Mutating a minibinder against a Fictibacillus DUF2487 protein

The target is a DUF2487 family protein from Fictibacillus, possibly a single domain of it: MKWKSQDVAIYHQSQEYVDTVVVPLIPMSFGTDMKTAAMMSQYARLIVEEMERQLHGRLFLVPEFVYGPFESEESLHLRLQAWRKHVKEAGFTHLFYVTSDVRWKKDEHLLEDPLLWVPAIPIETMSAEYQEEIVKEQAKQLFQVIVNEWSKAPL

The starting design is a 64-residue minibinder: DKKKVLEKYLKLLEEHKEEFKDNSVFAHAYKVLKNIDFFDESEKKILIKYMKILLKEYEKKKKQ

This is the structural model for those sequences.
């Protein structure tokens, strides 16, 4: 399921089966890090779209959580936690964050939900076929992590 | 030992710093490898595969 009005209509008919939210964590920067931030953003989008394609029917891919270099770690965690609260209050039992940004690794222990971290590939230097192969393989590995978390939930 | 393998990749990037200085992909890789202790064994396995892919693609482009 994606953030589209048509998918929301389907979600309302199947709410008990759509219990998982995926949030891409996207850095945006103007300056020396701009190209790297854009590269990480492109790769995260490719990964989460492939995850949604493989896991359609249970997974809701929501719009990106965008952040800048000017935000403190405290501000980032407070903003993300407000969204987490809203998502959990809506009845979603599983929430996953997806990113290539190493910024989230130091304070990963402060996240109350799993961080799915993947290194960004050089999309612009690879053939479309090779990109698709790598993205599918990475999404499959993240899918296995999600399935493991699903098995830990009480029924 | 996955950490030792990844430390060898970090040393390689440091030794060729001038060659990679304007490459955003290797700048990202360098930042990741500098923070290796924050990654678990499964993530380190992914990083080893990632470094192999990056270096293979870099050498391929260099020959063209």
């Amino acid at each position: 399921m994606k953030w589209k009005s048509q998918d929301v209509a389907i979600y309302h008919q199947s709410q008990e089966y759509v219990d998982t939210v995926v949030v891409p964590l996207i850095p945006m920067s103007f300056g020396t890090d701009m190209k790297t931030a854009a590269m990480m953003s492109q790769y995260a989008r490719l990964i989460v779209e492939e995850m949604e394609r493989q896991l359609h029917g249970r997974l809701f891919l929501v719009p990106e959580f965008v952040y800048g270099p000017f935000e403190s770690e405290e501000s980032l965690h407070l903003r993300l936690q407000a969204w987490r609260k809203h998502v959990k209050e809506a009845g979603f039992t599983h929430l996953f964050y997806v990113t290539s940004d190493v910024r989230w690794k130091k304070d990963e222990h402060l996240l109350e939900d799993p961080l799915l971290w993947v290194p960004a590939i050089p999309i612009e230097t690879m053939s479309a076929e090779y990109q698709e192969e790598i993205v599918k393989e990475q999404a499959k590995q993240l899918f296995q992590v999600i399935v493991n978390e699903w098995s830990k939930a009480p029924l | 030992d996955k950490k030792k393998v990844l430390e060898k990749y970090l040393k390689l990037l440091e030794e060729h710093k001038e060659e990679f200085k304007d490459n955003s992909v290797f700048a990202h890789a360098y930042k990741v490898l500098k923070n290796i202790d924050f990654f678990d064994e499964s993530e380190k396995k992914i990083l080893i595969k990632y470094m192999k892919i990056l270096l293979k693609e870099y050498e391929k482009k260099k020959k063209q």

All structures and binding effects here are model predictions, and experiments might show something different.

What I53V does to predicted binding, relative to the starting design, is essentially nothing. In the binder's third helix, I53 rests against the target's I134, while the valine, one carbon shorter, meets the target's Y130 instead. Trading one hydrophobic neighbor for another seems to come out even, and the starting design remains the template.

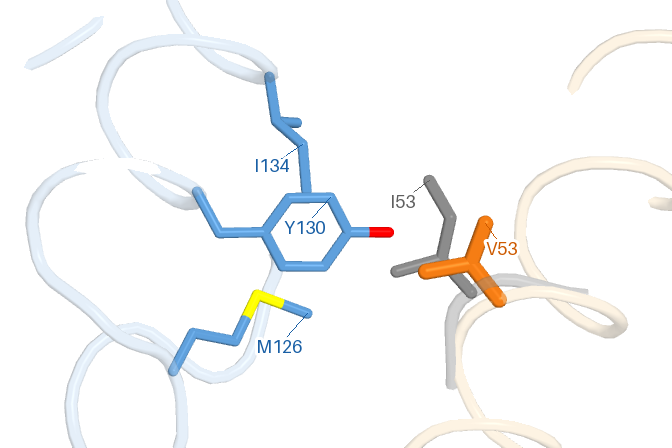
The I53V site with target residues M126, Y130 and I134; in the close-ups, the old side chain is gray, the new one orange and the target's residues blue. Dashes in these pictures mark polar contacts in a single prediction; the text goes by what most predictions agree on, which may be fewer bonds.

With L47I, predicted affinity improves over the template. This position, also in the third helix, faces the target's strand residue W117. Leucine touches both W117 and the target's P119; isoleucine keeps only W117, while the binder's V32 picks up the target's V102. The two side chains are the same size, so the benefit probably comes from shape, with the earlier branch in isoleucine perhaps letting the neighboring hydrophobic residues settle better. L47I goes into the template.

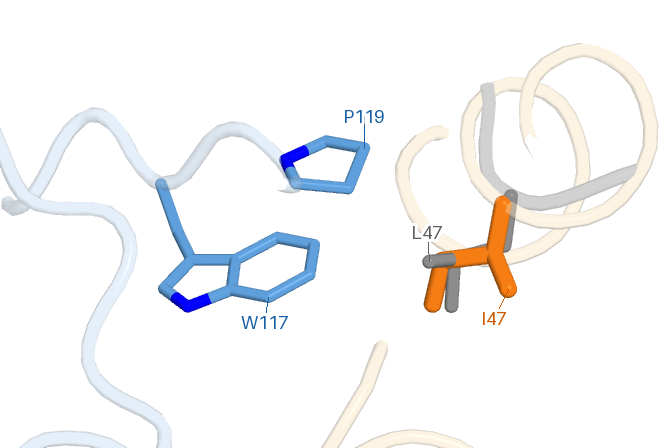
L47I beside the target's W117 and P119.

Introduce E43A and you get a large decline in predicted binding. The third-helix glutamate forms a salt bridge with the target's K105, although it also lies near the target's like-charged E108. Alanine makes no lasting contact with the target, and the binder's F38 loses K105 too. New contacts from the binder's N35 and I53 to the target's K106 and Y130, respectively, do not compensate. I infer that the salt bridge is worth much more than any repulsion from E108 costs. The template keeps E43.

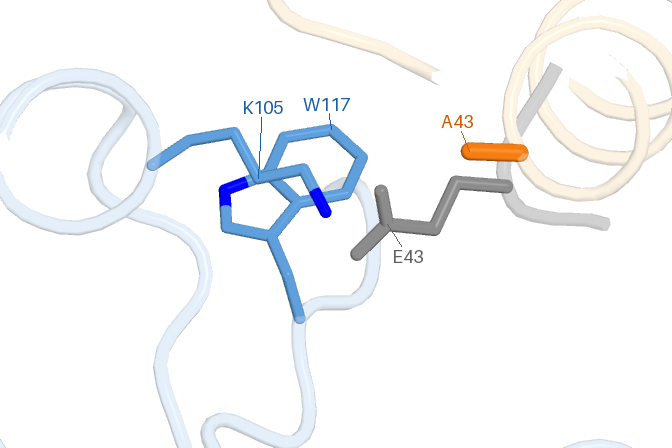
E43A with the target's K105 and W117.

The K61E mutation leaves computed binding about where the template has it. Near the binder's C-terminus, K61 lies against the target's T125, which the glutamate only grazes. Reversing the charge and loosening the contact with so little effect suggests that this end of the third helix contributes little. The mutation is not kept.

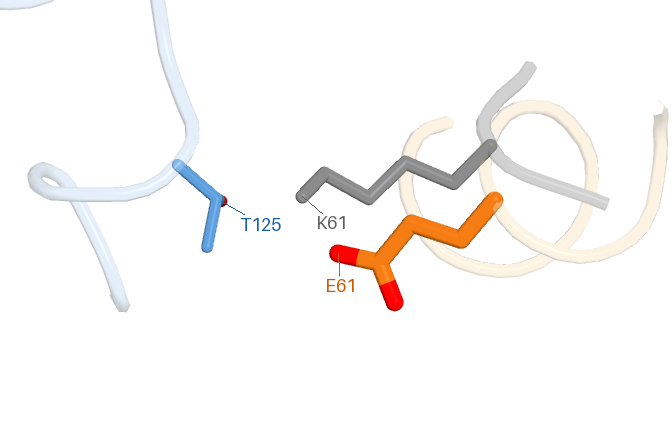
K61E next to the target's T125.

For K31N, predicted affinity holds at the template's level. Position 31 is in the binder's second helix, and in this template the lysine only brushes the target's V102. The shorter, neutral asparagine does the same. There seems to be little interaction here for it to lose, and K31 stays.

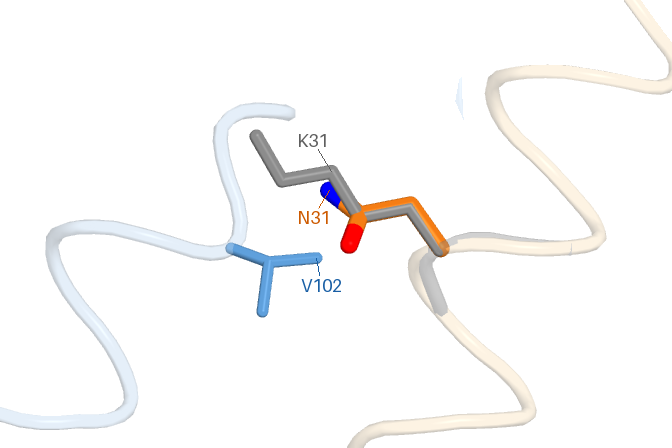
K31N and the target's V102.

Put in F38W and the model shows no real shift in binding. At the end of the second helix, F38 lies against the target's K105 and K106, whose long aliphatic stems can make good partners for an aromatic ring. Tryptophan preserves these contacts and extends to the target's V102. There is evidently room for the larger ring, but the added reach brings no clear benefit, so the template retains phenylalanine.

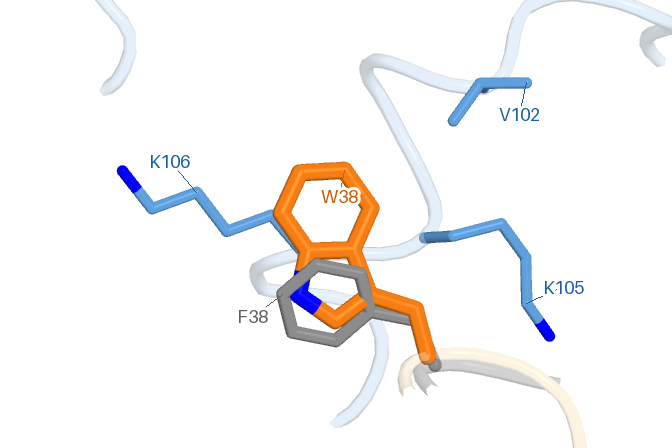
F38W among the target's V102, K105 and K106.

What V32I does to modelled binding is improve it. From the second helix, V32 touches the target's V102 and W117. Isoleucine holds on to both and also reaches the target's P119, the residue that position 47 let go of earlier. The binder's V25 loses the target's M39, but the balance is favorable. The likely explanation is that the extra carbon fills a little spare room in this hydrophobic patch. The template now carries L47I/V32I.

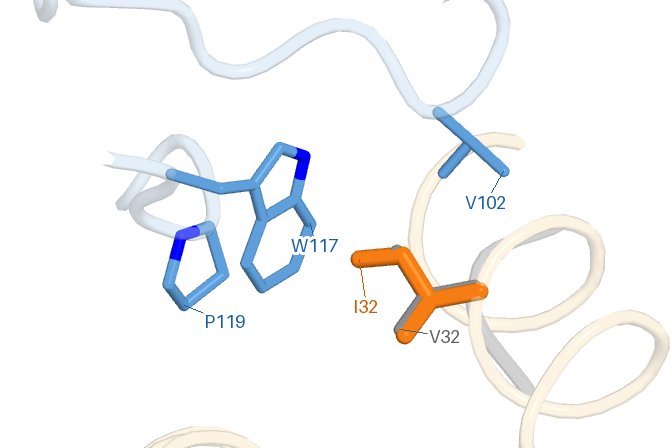
V32I with the target's V102, W117 and P119.

With F39W, predicted affinity falls below that of the template. F39 sits in the loop between the binder's second and third helices and contacts the target's V102, K105 and W117. Tryptophan has the same partners, but its neighbors rearrange: the binder's K31 and F38 gain contact with V102, while I32 loses it. The bigger ring may be crowding I32 out of a good fit. The template keeps F39.

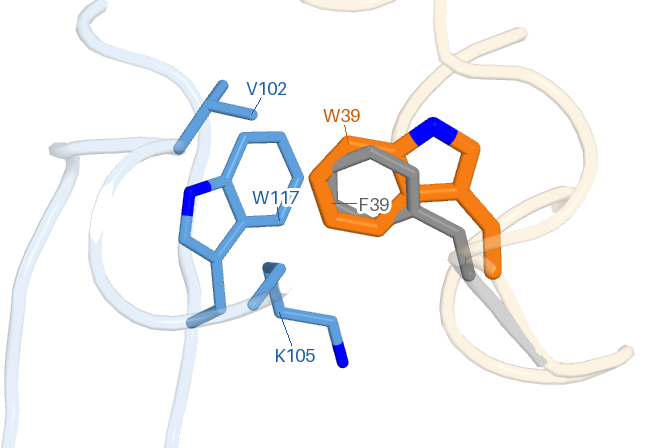
F39W alongside the target's V102, K105 and W117.

Make the E43M substitution and computed binding drops sharply. Methionine is long enough to lean on the target's W117, but it cannot form the glutamate's salt bridge with K105. The losses spread along the binder, as F38 leaves the target's K105, F39 leaves V102 and E57 leaves M126, with only Y50 gaining a contact, to the target's A120. Taken with the alanine result, this argues that position 43 needs its charge, and that a hydrophobic contact is no replacement. E43 stays.

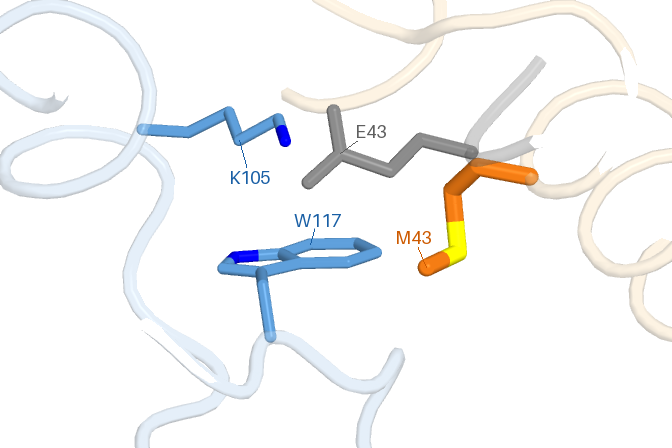
E43M beside the target's K105 and W117.

The effect of I32F is to reduce predicted binding relative to the template. Phenylalanine touches the same target residues as isoleucine, V102, W117 and P119, and the binder's Y50 gains the target's A120, so the contacts alone do not explain the decline. Since valine also does less well than isoleucine, my reading is that the space suits a medium-sized aliphatic side chain and a rigid ring is too much. I32 is retained.

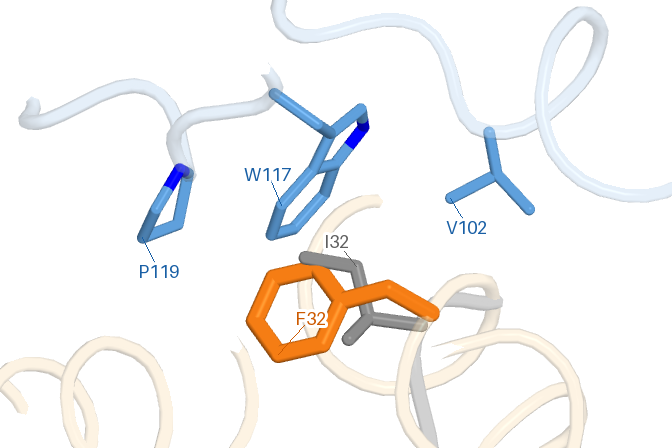
I32F with the target's V102, W117 and P119.

For I46F, modelled affinity is lower than the template's. In the third helix, I46 rests on the target's P119, a good nonpolar surface for an aliphatic group. Phenylalanine gives that up and lies against the target's Q141 instead, while the binder's Y50 again picks up the target's A120. The ring probably cannot fit where isoleucine does and ends up with a more polar, less suitable partner. The template is unchanged.

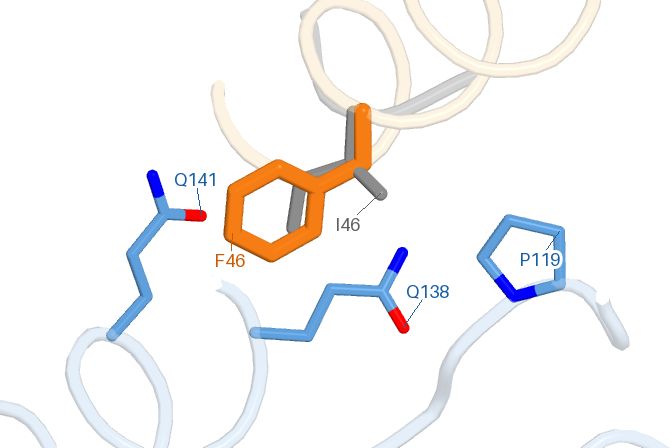
I46F and the target's P119, Q138 and Q141.

Introduce S24A and the prediction is an improvement in binding. Early in the second helix, S24 sits against the target's helical residues K35 and T36. Alanine keeps both, and the binder's K31 comes into firmer contact with the target's V102. The local contacts do not reveal the cause. Plausibly, alanine's stronger helix preference helps, as might removing a hydroxyl that has no hydrogen-bond partner on the target. The template becomes L47I/V32I/S24A.

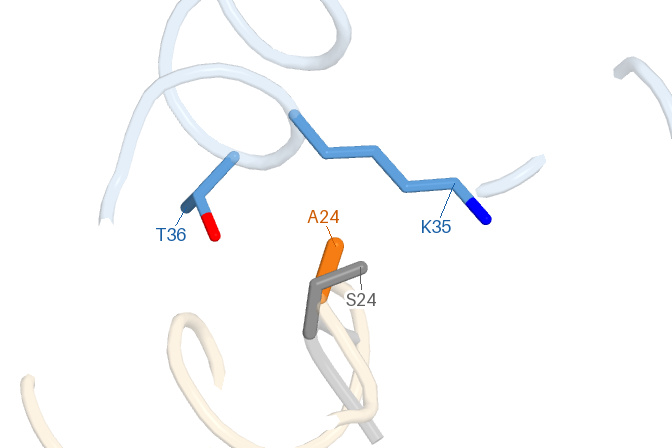
S24A against the target's K35 and T36.

What A24I does to this template is weaken its predicted binding. Isoleucine stays with the target's K35 but swaps T36 for M39, and the binder's K31 loses the target's V102. Farther away, the binder's Y50 gains contact with the target's A120, including a hydrogen bond to its backbone, and the binder's E57 reaches the target's Y130, without rescuing the design. A bulky, branched residue may shift the helix where alanine lets it sit close, and it is also a poorer helix former. A24 stays.

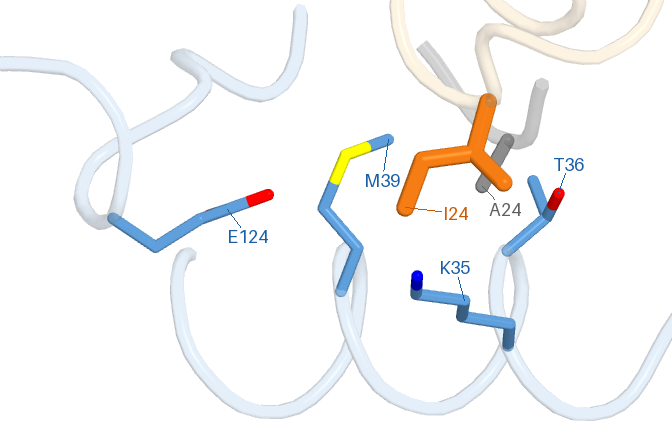
A24I with the target's K35, T36, M39 and E124.

With N35W, computed affinity is essentially that of the template. The second-helix asparagine touches the target's V102, and tryptophan keeps that contact while adding the target's K106. As at position 38, a large ring is accommodated without any clear gain, perhaps because it lies at the rim of the interface and remains partly exposed. The mutation is not carried forward.

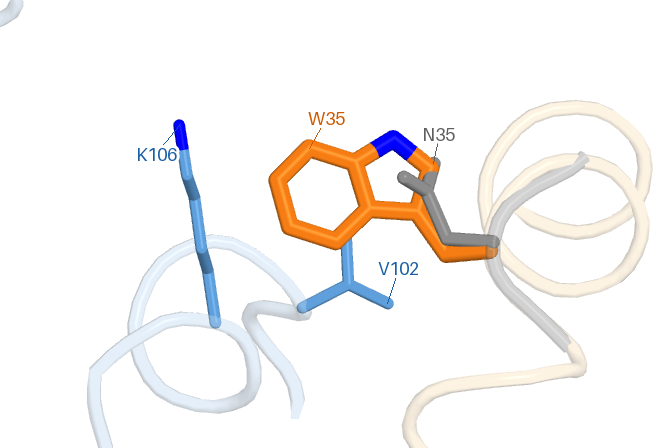
N35W next to the target's V102 and K106.

Bring in K31F and predicted binding declines. In the current template K31 contacts the target's V102, and so does the phenylalanine, while the binder's V25 regains the target's M39. Nothing in these contacts accounts for the loss. Asparagine was tolerated here in an earlier template, so the positive charge is unlikely to be essential; the position may simply prefer a polar side chain to a bulky hydrophobic one. The template keeps K31.

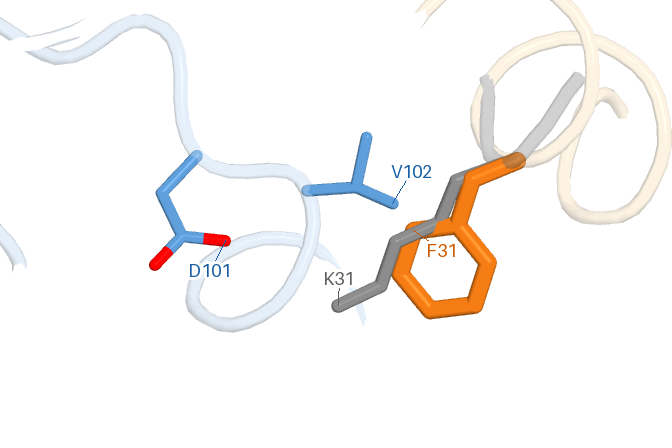
K31F with the target's D101 and V102.

The E43L mutation lowers modelled binding relative to the template. The salt bridge disappears, and leucine only skims the target's K105 and W117. The binder's F38 loses the target's K105, and F39 loses V102. Gains from the binder's V25 to the target's M39 and from Y50 to the target's A120, including the backbone hydrogen bond, fall short of making up for this. Every replacement tried at 43 also separates F38 from K105, which suggests that the glutamate helps hold the lysine against that ring. E43 is retained.

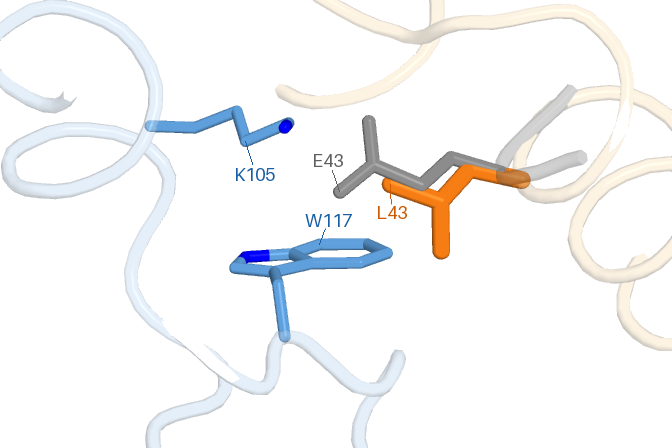
E43L beside the target's K105 and W117.

The best design overall is S24A/V32I/L47I, which has a confidently modelled interface and is predicted to bind far better than the starting design. Its sequence is: DKKKVLEKYLKLLEEHKEEFKDNAVFAHAYKILKNIDFFDESEKKIIIKYMKILLKEYEKKKKQ

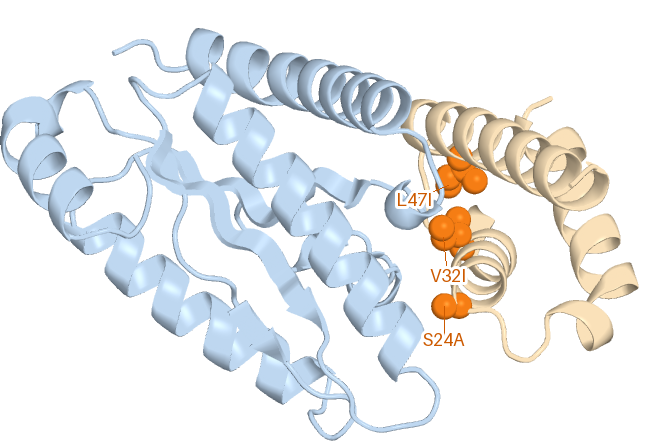
The whole final complex, with the target in pale blue, the binder in pale orange and the side chains that differ from the start as orange spheres.

What the predictions favor against this target is a closely fitted hydrophobic cluster with a salt bridge beside it. The target's V102, W117 and P119 are best covered by isoleucines at binder positions 32, 46 and 47 together with phenylalanine at 39. Binder position 43 wants glutamate, paired with the target's K105, and position 24 wants a small residue, best of those tried alanine, against the target's K35 and T36.

The binder's H28 lies against the target's M39, M40 and S100 and hydrogen-bonds to the backbone of A120, while the binder's V25, Y50 and L54 cover the target's P119 to P122 loop. These look important, but they were never mutated, so their preferences are untested. Binder positions 35, 38, 53 and 61 accept the substitutions tried without benefit, and 31 seems best left polar.

The predictions argue against uncharged hydrophobic replacements at binder position 43, phenylalanine at 31, 32 or 46, tryptophan at 39 and branched bulk at 24. Touching more of the target is not enough in itself: no added or enlarged aromatic ring improves predicted binding, and each gain comes from adding, moving or removing a single heavy atom.